# A nanobody against a helical face of a Pseudomonas CdiI protein

The surface this nanobody covers is mostly helical, with exposed leucine, methionine and proline side chains among polar and charged ones. It belongs to a CdiI immunity protein domain-containing protein from Pseudomonas.

Target sequence: MKKIYEIVDIKNLLFVFDIENTHDMERERLIAEKNVNDPQQLTELFDTLLKPEFYEYTDTEQESLIGTVHHFLMTNDSFDLVFNRMTTYFGQEVADRPYFMGVLLRCLTKYRNEKKDFGQ

Starting nanobody: ELQLVESGGGLVQAGGSLTVSCAASGDNYSTLQIGWSRQAPGKERELVAEIGFQGGIIYADTVKGRFTISRDNAKNTLYLQMNSLKPEDTAMYYCAAFVTGPDGTLVEHWGQGTQVTVSG

Folding the sequences together gives this model.
């Protein structure tokens, strides 16, 4: 059965970093102070701010998000449709969008595995 | 099943150089990311250098300019050339690969590690 992947779902997940979403100065400061082009700092930012949002998705939605990021990476997408319509609190522009998405995919996979390991 | 075997660790003086290697074996998977992480005693594991899905190379800020990651696809071997070594580079160095398995499953594989010790 062929799966339909919607790149806009990635943008929706990343809305936690969008200037239109947050009014919390502590969150804004945290986002702005990390170097999103450093893999360790990007991972820390995802762990702190994205992981709680991801856990609010259902099991099926979590699988779909992971599959969507994976699909567009495997098809060599530029992710311009995600980033060109988004203004973030990041202190730097994302220099390598496919790399950013690779880190995202690894983090989401880790979060899902951690959820399974601890059960209910 | 993917297996990763590190080698080339050892004792080296501060300011010296060392190359570590990771031999990959197995079939029926696609590599999304492959790289080096390290863990010093009592510290969390940290990413050192990585080759992303589309071939982009990323370094942790702490090693930029000193370490070089490379891959020899004919030998299925990943290398980390470490120059200008410092005592704080002392750690167990792990090869890790994030892959798509034969059924589309996303899996992270780790080697057993190779010890690098920098004296002085």
């Amino acid at each position: 059965m062929k799966k339909i992947y919607e790149i806009v779902d990635i943008k929706n997940l990343l809305f936690v970093f969008d200037i239109e979403n947050t009014h919390d100065m502590e969150r804004e400061r945290l986002i702005a102070e990390k170097n999103v082009n450093d893999p360790q700092q990007l991972t820390e930012l995802f762990d702190t701010l994205l992981k709680p949002e991801f856990y609010e998705y259902t099991d099926t939605e979590q699988e779909s998000l992971i599959g969507t990021v994976h699909h567009f990476l495997m098809t060599n997408d530029s992710f311009d449709l995600v980033f060109n319509r988004m203004t973030t609190y990041f202190g730097q522009e994302v220099a390598d969008r496919p790399y950013f998405m690779g880190v995202l995919l690894r983090c989401l996979t880790k979060y899902r595995n951690e959820k399974k390991d601890f059960g209910q | 099943e993917l297996q990763l075997v590190e080698s080339g660790g050892g004792l080296v003086q501060a300011g010296g150089s060392l190359t570590v290697s990771c031999a990959a074996s197995g079939d029926n998977y696609s590599t999304l990311q492959i790289g080096w992480s390290r863990q010093a005693p009592g510290k969390e594991r940290e990413l050192v250098a990585e080759i992303g899905f589309q071939g982009g190379i990323i370094y942790a800020d702490t090693v930029k300019g000193r370490f070089t990651i490379s891959r020899d696809n004919a030998k299925n071997t990943l290398y980390l050339q470490m120059n200008s070594l410092k005592p704080e580079d002392t750690a167990m160095y792990y090869c890790a690969a994030f892959v798509t398995g034969p059924d589309g499953t996303l899996v992270e594989h780790w080697g057993q590690g190779t010890q690098v010790t920098v004296s002085g």

Residues are numbered sequentially along each chain, not by an antibody scheme. Every structure and effect described here comes from computational prediction rather than measurement.

In the starting model, a target helix bearing Y99, G102, L105, R106 and T109 meets all three binding loops, CDR1, CDR2 and CDR3. A second helix presents H70, L73 and M74, while the target's D38, P39 and Q40 meet the binder's framework. Each variant is made from the incumbent, the best design so far, and compared with it.

## The helix around target R106

The first variant carries F98→Q in CDR3, where the binder's phenylalanine lies against target L105, R106 and T109. It is a poorer predicted binder than the starting design. No reliable bound arrangement emerges, so new contacts cannot be read, but a flexible amide is probably a poor replacement for a broad nonpolar ring.

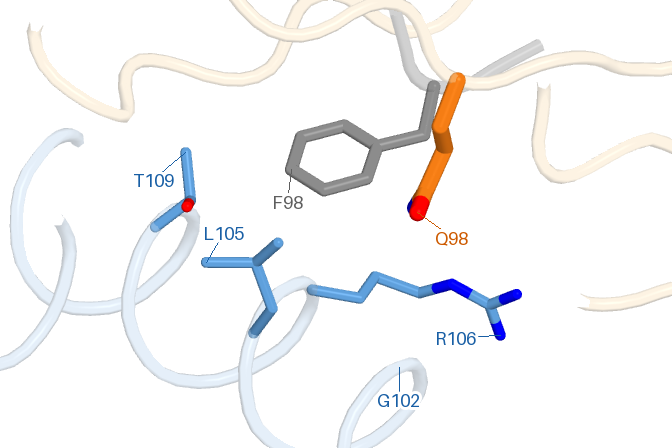
F98→Q beside target G102, L105, R106 and T109, with the old side chain in gray, the new one in orange and target residues in blue. These views use one predicted model apiece and draw its polar contacts as dashes; the description keeps to bonds found in a majority of the models.

In CDR1, Q33→W replaces a glutamine that rests on target G102 and hydrogen-bonds to its backbone and to R106. The substitution is predicted to weaken binding, and the complex is uncertain. The indole may be too bulky for a position so close to the helix.

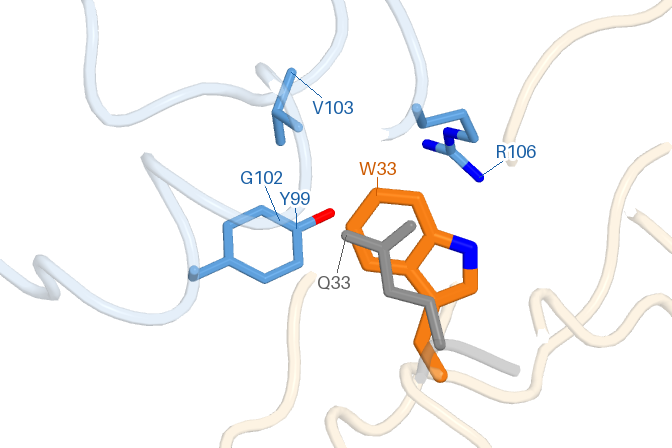
Q33→W with target Y99, G102, V103 and R106.

## The M74 patch and its surroundings

F53→M + I58→D + F98→M alters three nonpolar contacts. In CDR2, F53 covers target L73 and M74, and I58 touches target P39 and Y99, while CDR3's F98 lies on the R106 helix. The result is a poorer predicted binder with no dependable placement. An aspartate against proline and tyrosine could be costly, although its effect cannot be separated from the others.

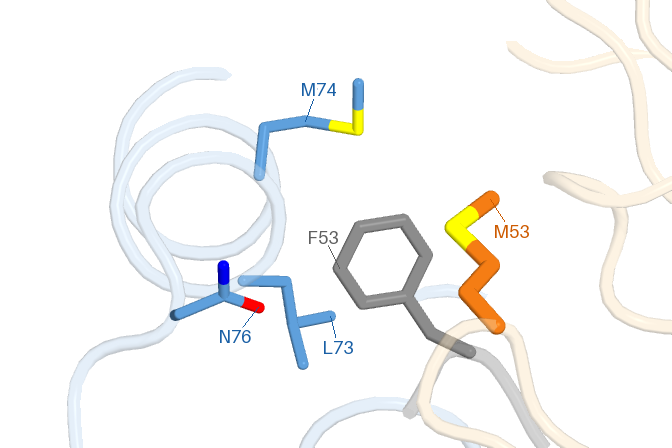
F53→M near target L73, M74 and N76, with the variant superimposed on the incumbent's pose.

The next variant is L32→V + F53→E + G56→L. L32 in CDR1 touches target H70 and M74, F53 shares that patch, and G56 in CDR2 grazes target D96. Binding is predicted to weaken, and the geometry is unresolved. Shortening one hydrophobic side chain and charging another may leave M74 poorly covered.

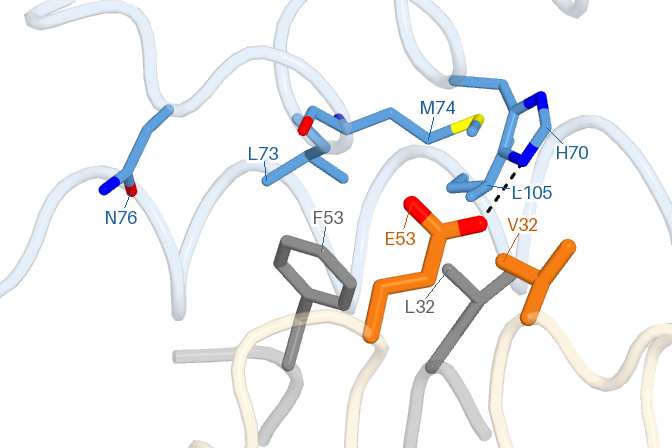
F53→E and L32→V among target H70, L73, M74, N76 and L105.

## CDR3 against target L105 and R106

Q33→L + F98→Y + E108→W changes three binder residues around target R106: Q33 hydrogen-bonds to it, F98 lies against it, and E108 in CDR3 just reaches it. This combination is a poorer predicted binder. Without a trustworthy complex, contacts cannot show which substitution is responsible.

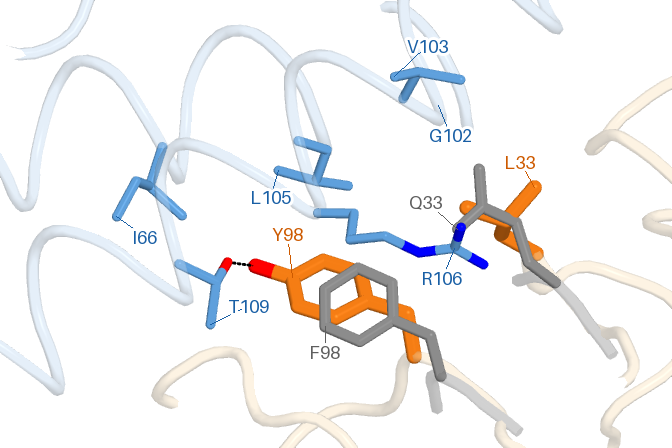
F98→Y and Q33→L with target I66, G102, V103, L105, R106 and T109.

F98→Y alone adds a hydroxyl to the ring that contacts target L105, R106 and T109. It too is predicted to weaken binding and leaves the placement uncertain. The hydroxyl may crowd the site or lose water without gaining a partner. This substitution could therefore suffice to explain the preceding result.

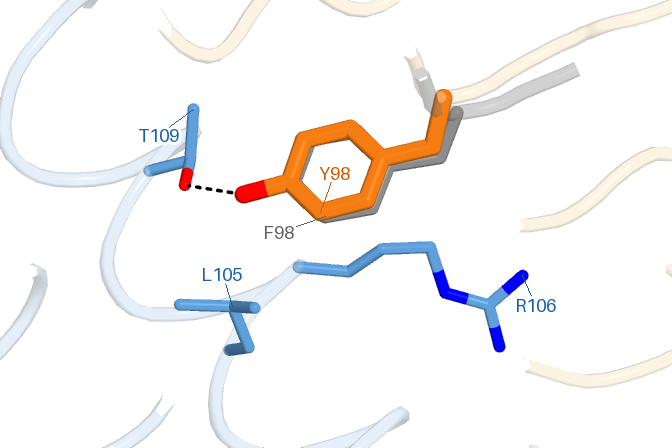
F98→Y against target L105, R106 and T109.

In F53→G + F98→M + L106→H, the rings on the M74 patch and the R106 helix are replaced together with a CDR3 leucine that spans target H70 and L105. The variant is a poorer predicted binder, so the starting design remains the incumbent. No clear complex forms in the model, plausibly because nonpolar surface is lost in several places.

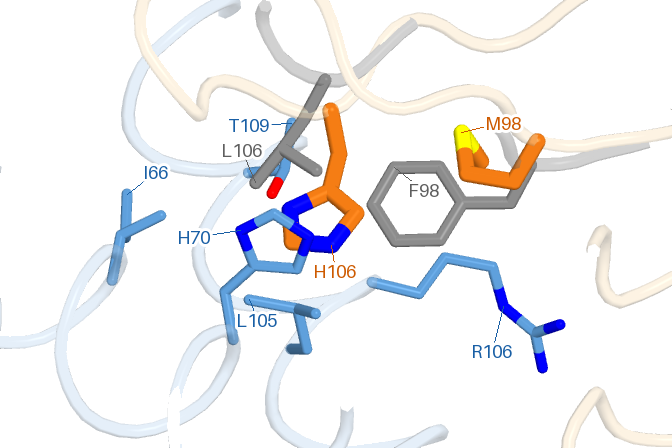
L106→H and F98→M, overlaid on the incumbent's pose, with target I66, H70, L105, R106 and T109.

## Around target P39, Y99 and R106

L32→I + I58→L + E108→Q moves a branch point in two side chains and removes a charge from a third. Beforehand, L32 touches target H70 and M74, I58 touches P39 and Y99, and E108 skims R106. This variant is a far better predicted binder and becomes the incumbent.

L58 now reaches target N37 as well as P39 and Y99, Q108 settles against R106, and I32 keeps only M74. Elsewhere, binder Q33 gains contact with target V103 and a hydrogen bond to the Y99 backbone, and framework L47 rests against target Q40. These scattered gains suggest that the whole nanobody seats better, though no single substitution can take the credit.

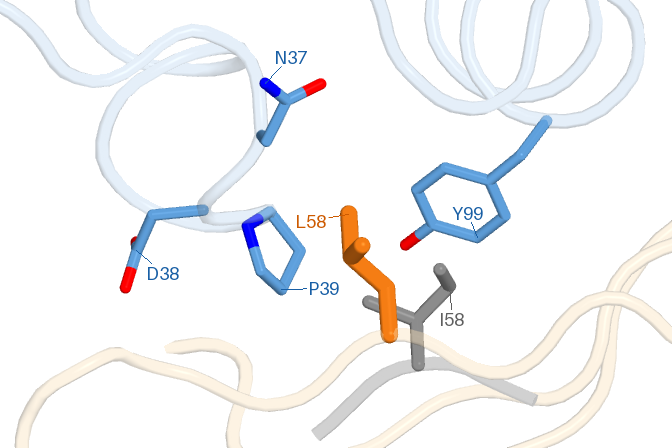
I58→L beside target N37, D38, P39 and Y99.

On this background comes E50→G + Y59→T + L106→F. E50 in CDR2 forms a salt bridge with target R106 and both touches and hydrogen-bonds to Y99. Binder Y59 brushes target N37, D38 and P39, and L106 contacts H70 and L105. The substitutions are predicted to weaken binding greatly, with no credible docking. Loss of the glutamate's polar pairing is a likely contributor, but it is not tested alone.

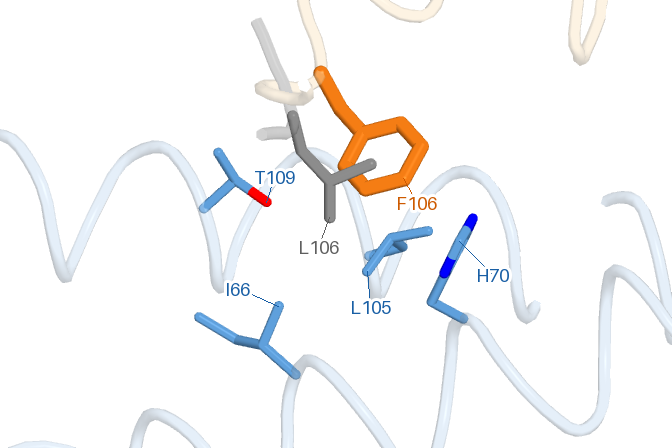
L106→F with target I66, H70, L105 and T109.

F98→L puts an aliphatic side chain in place of the ring on target L105, R106 and T109. It gives a much poorer predicted binder whose position is unresolved. Taken with the glutamine and tyrosine results, this suggests that the site needs the size and flatness of a phenyl ring as well as its hydrophobicity.

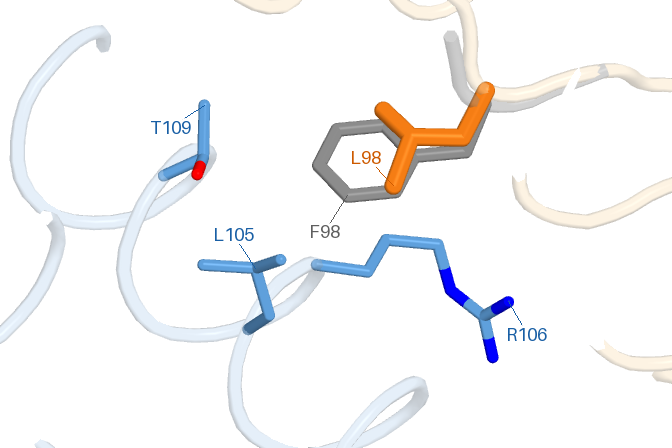
F98→L near target L105, R106 and T109, with the variant placed on the incumbent's pose.

## CDR1 and CDR2 across the two helices

F53→M now appears alone, at a position where the incumbent's phenylalanine contacts only target M74. The substitution is predicted to strengthen binding and is carried forward. Methionine touches both L73 and M74, and binder Q33 gains packing against target Y99. A flexible chain may follow this patch better than a rigid ring. The earlier loss with M53 probably reflects its companion substitutions or the different background.

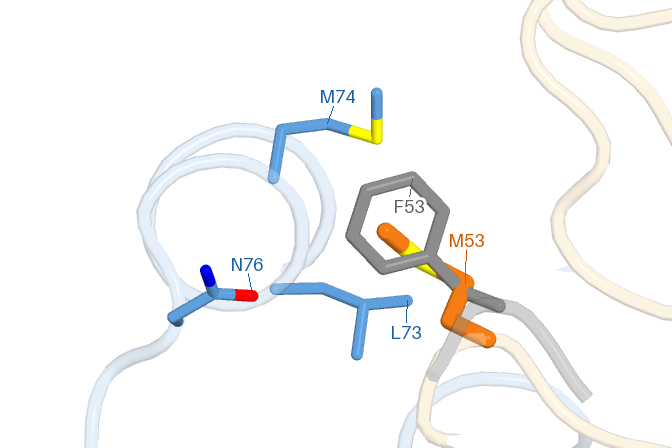
F53→M against target L73, M74 and N76.

Q33→F replaces a glutamine that now lies against target Y99, G102 and V103 and hydrogen-bonds to R106 and the Y99 backbone. The variant is a poorer predicted binder. The ring contacts all of these residues but makes neither hydrogen bond, and its packing apparently does not repay the loss.

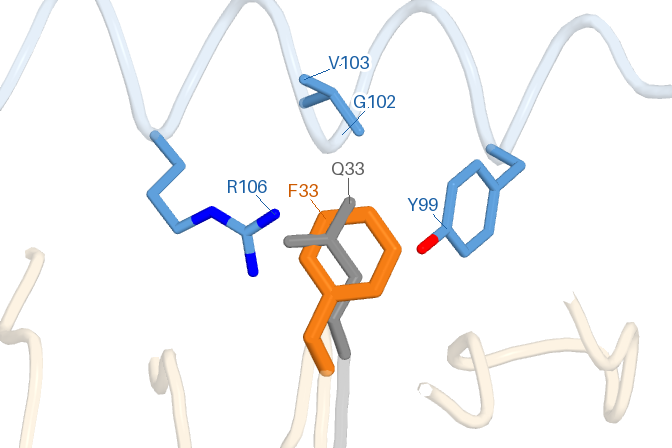
Q33→F among target Y99, G102, V103 and R106.

M53→V + G56→P + F98→R changes the binder's contact with target L73 and M74, its glycine near D96, and its ring on the R106 helix. Binding is predicted to weaken sharply, and no convincing complex results. An arginine beside target R106 may be repelled, though the shorter valine or a proline-constrained loop could also contribute.

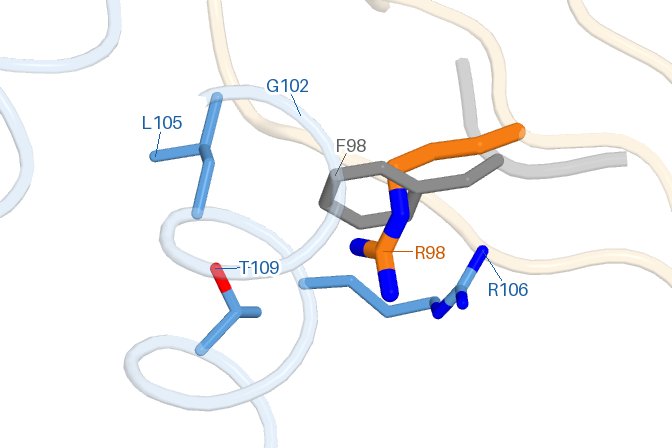
F98→R, superimposed on the incumbent's pose, with target G102, L105, R106 and T109.

In L58→T + Y59→T + F98→Y, threonines replace the leucine on target N37, P39 and Y99 and the lightly engaged tyrosine next to it, while the ring on the R106 helix gains a hydroxyl. This is a far poorer predicted binder, with no reliable geometry. F98→Y is already unfavorable alone in the starting design, and a small polar residue at 58 may give up further packing.

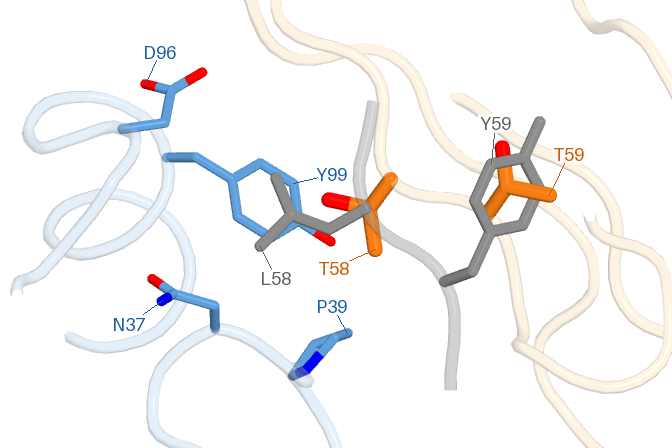
L58→T and Y59→T near target N37, P39, D96 and Y99.

E50→M + G56→Y + L58→I replaces the glutamate paired with target Y99 and R106, the glycine near D96, and the leucine that reaches N37. Together they are predicted to weaken binding greatly, and the incumbent stays. The binding mode is unclear, but as with E50→G, loss of the salt bridge is one plausible cause.

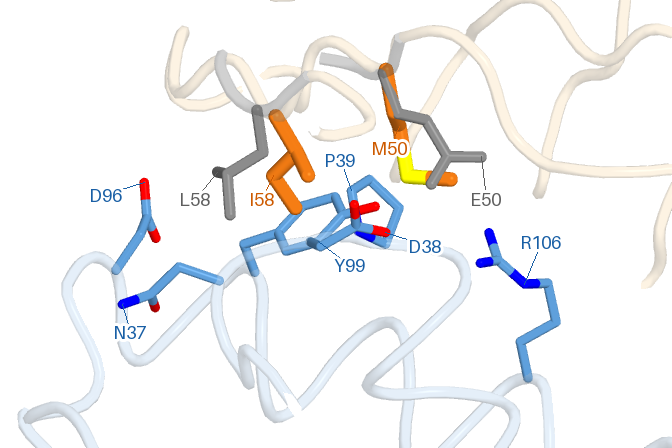
L58→I and E50→M, overlaid on the incumbent's pose, with target N37, D38, P39, D96, Y99 and R106.

Q33→L alone exchanges the glutamine on target Y99, G102 and V103, hydrogen-bonded to Y99 and R106, for a nonpolar residue of similar size. The variant is a better predicted binder and becomes the incumbent. Leucine touches Y99, G102, V103 and R106 without hydrogen bonds, just as phenylalanine does, so the contacts do not explain their opposite outcomes. A medium-sized aliphatic chain may fit where phenylalanine and tryptophan are too bulky. The earlier variant containing L33 also carries the unfavorable F98→Y, which may mask any benefit.

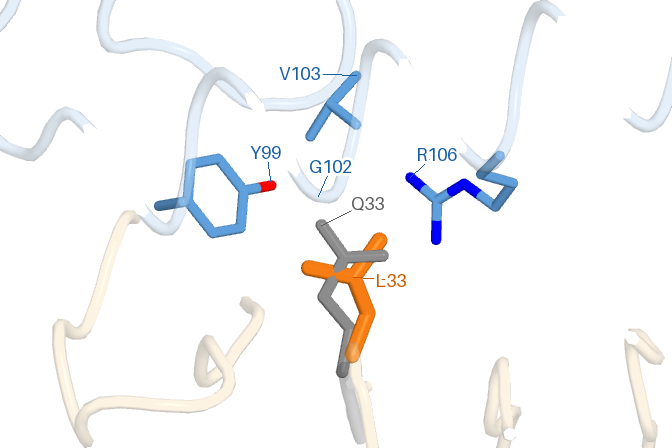
Q33→L among target Y99, G102, V103 and R106.

## The interface as a whole

The best design overall carries L32→I + Q33→L + F53→M + I58→L + E108→Q. It is a far better predicted binder than the start, and its interface is modelled with confidence.

Final nanobody: ELQLVESGGGLVQAGGSLTVSCAASGDNYSTILIGWSRQAPGKERELVAEIGMQGGILYADTVKGRFTISRDNAKNTLYLQMNSLKPEDTAMYYCAAFVTGPDGTLVQHWGQGTQVTVSG

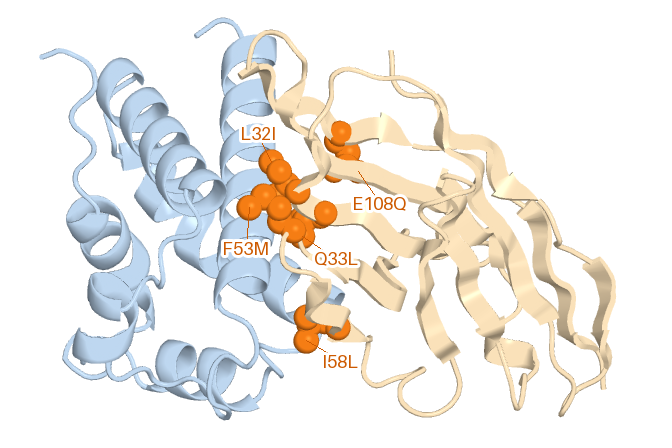
The final complex, with the target in pale blue, the binder in pale orange and side chains that differ from the start as orange spheres.

On the target's R106 helix, the predictions favor phenylalanine at binder position 98 and leucine at 33. On L73 and M74, they favor a flexible methionine at 53. Single substitutions support each of these preferences.

The predictions also favor keeping binder E50 paired with target Y99 and R106, and binder L106 against H70 and L105, although that evidence comes from combined changes. Binder I32, L58 and Q108 are likewise favored as a group. Framework L47 and D61 hold the region around target P39 in the model, and binder T100 hydrogen-bonds to target H70, but none is varied.

The choices to avoid are glutamine, leucine or tyrosine at 98 and large aromatic rings at 33. With less certainty, the predictions also disfavor losing the acid at 50 or placing acidic or small residues at 53 and 58. Overall, they favor closely fitted nonpolar side chains around a retained salt bridge to target R106.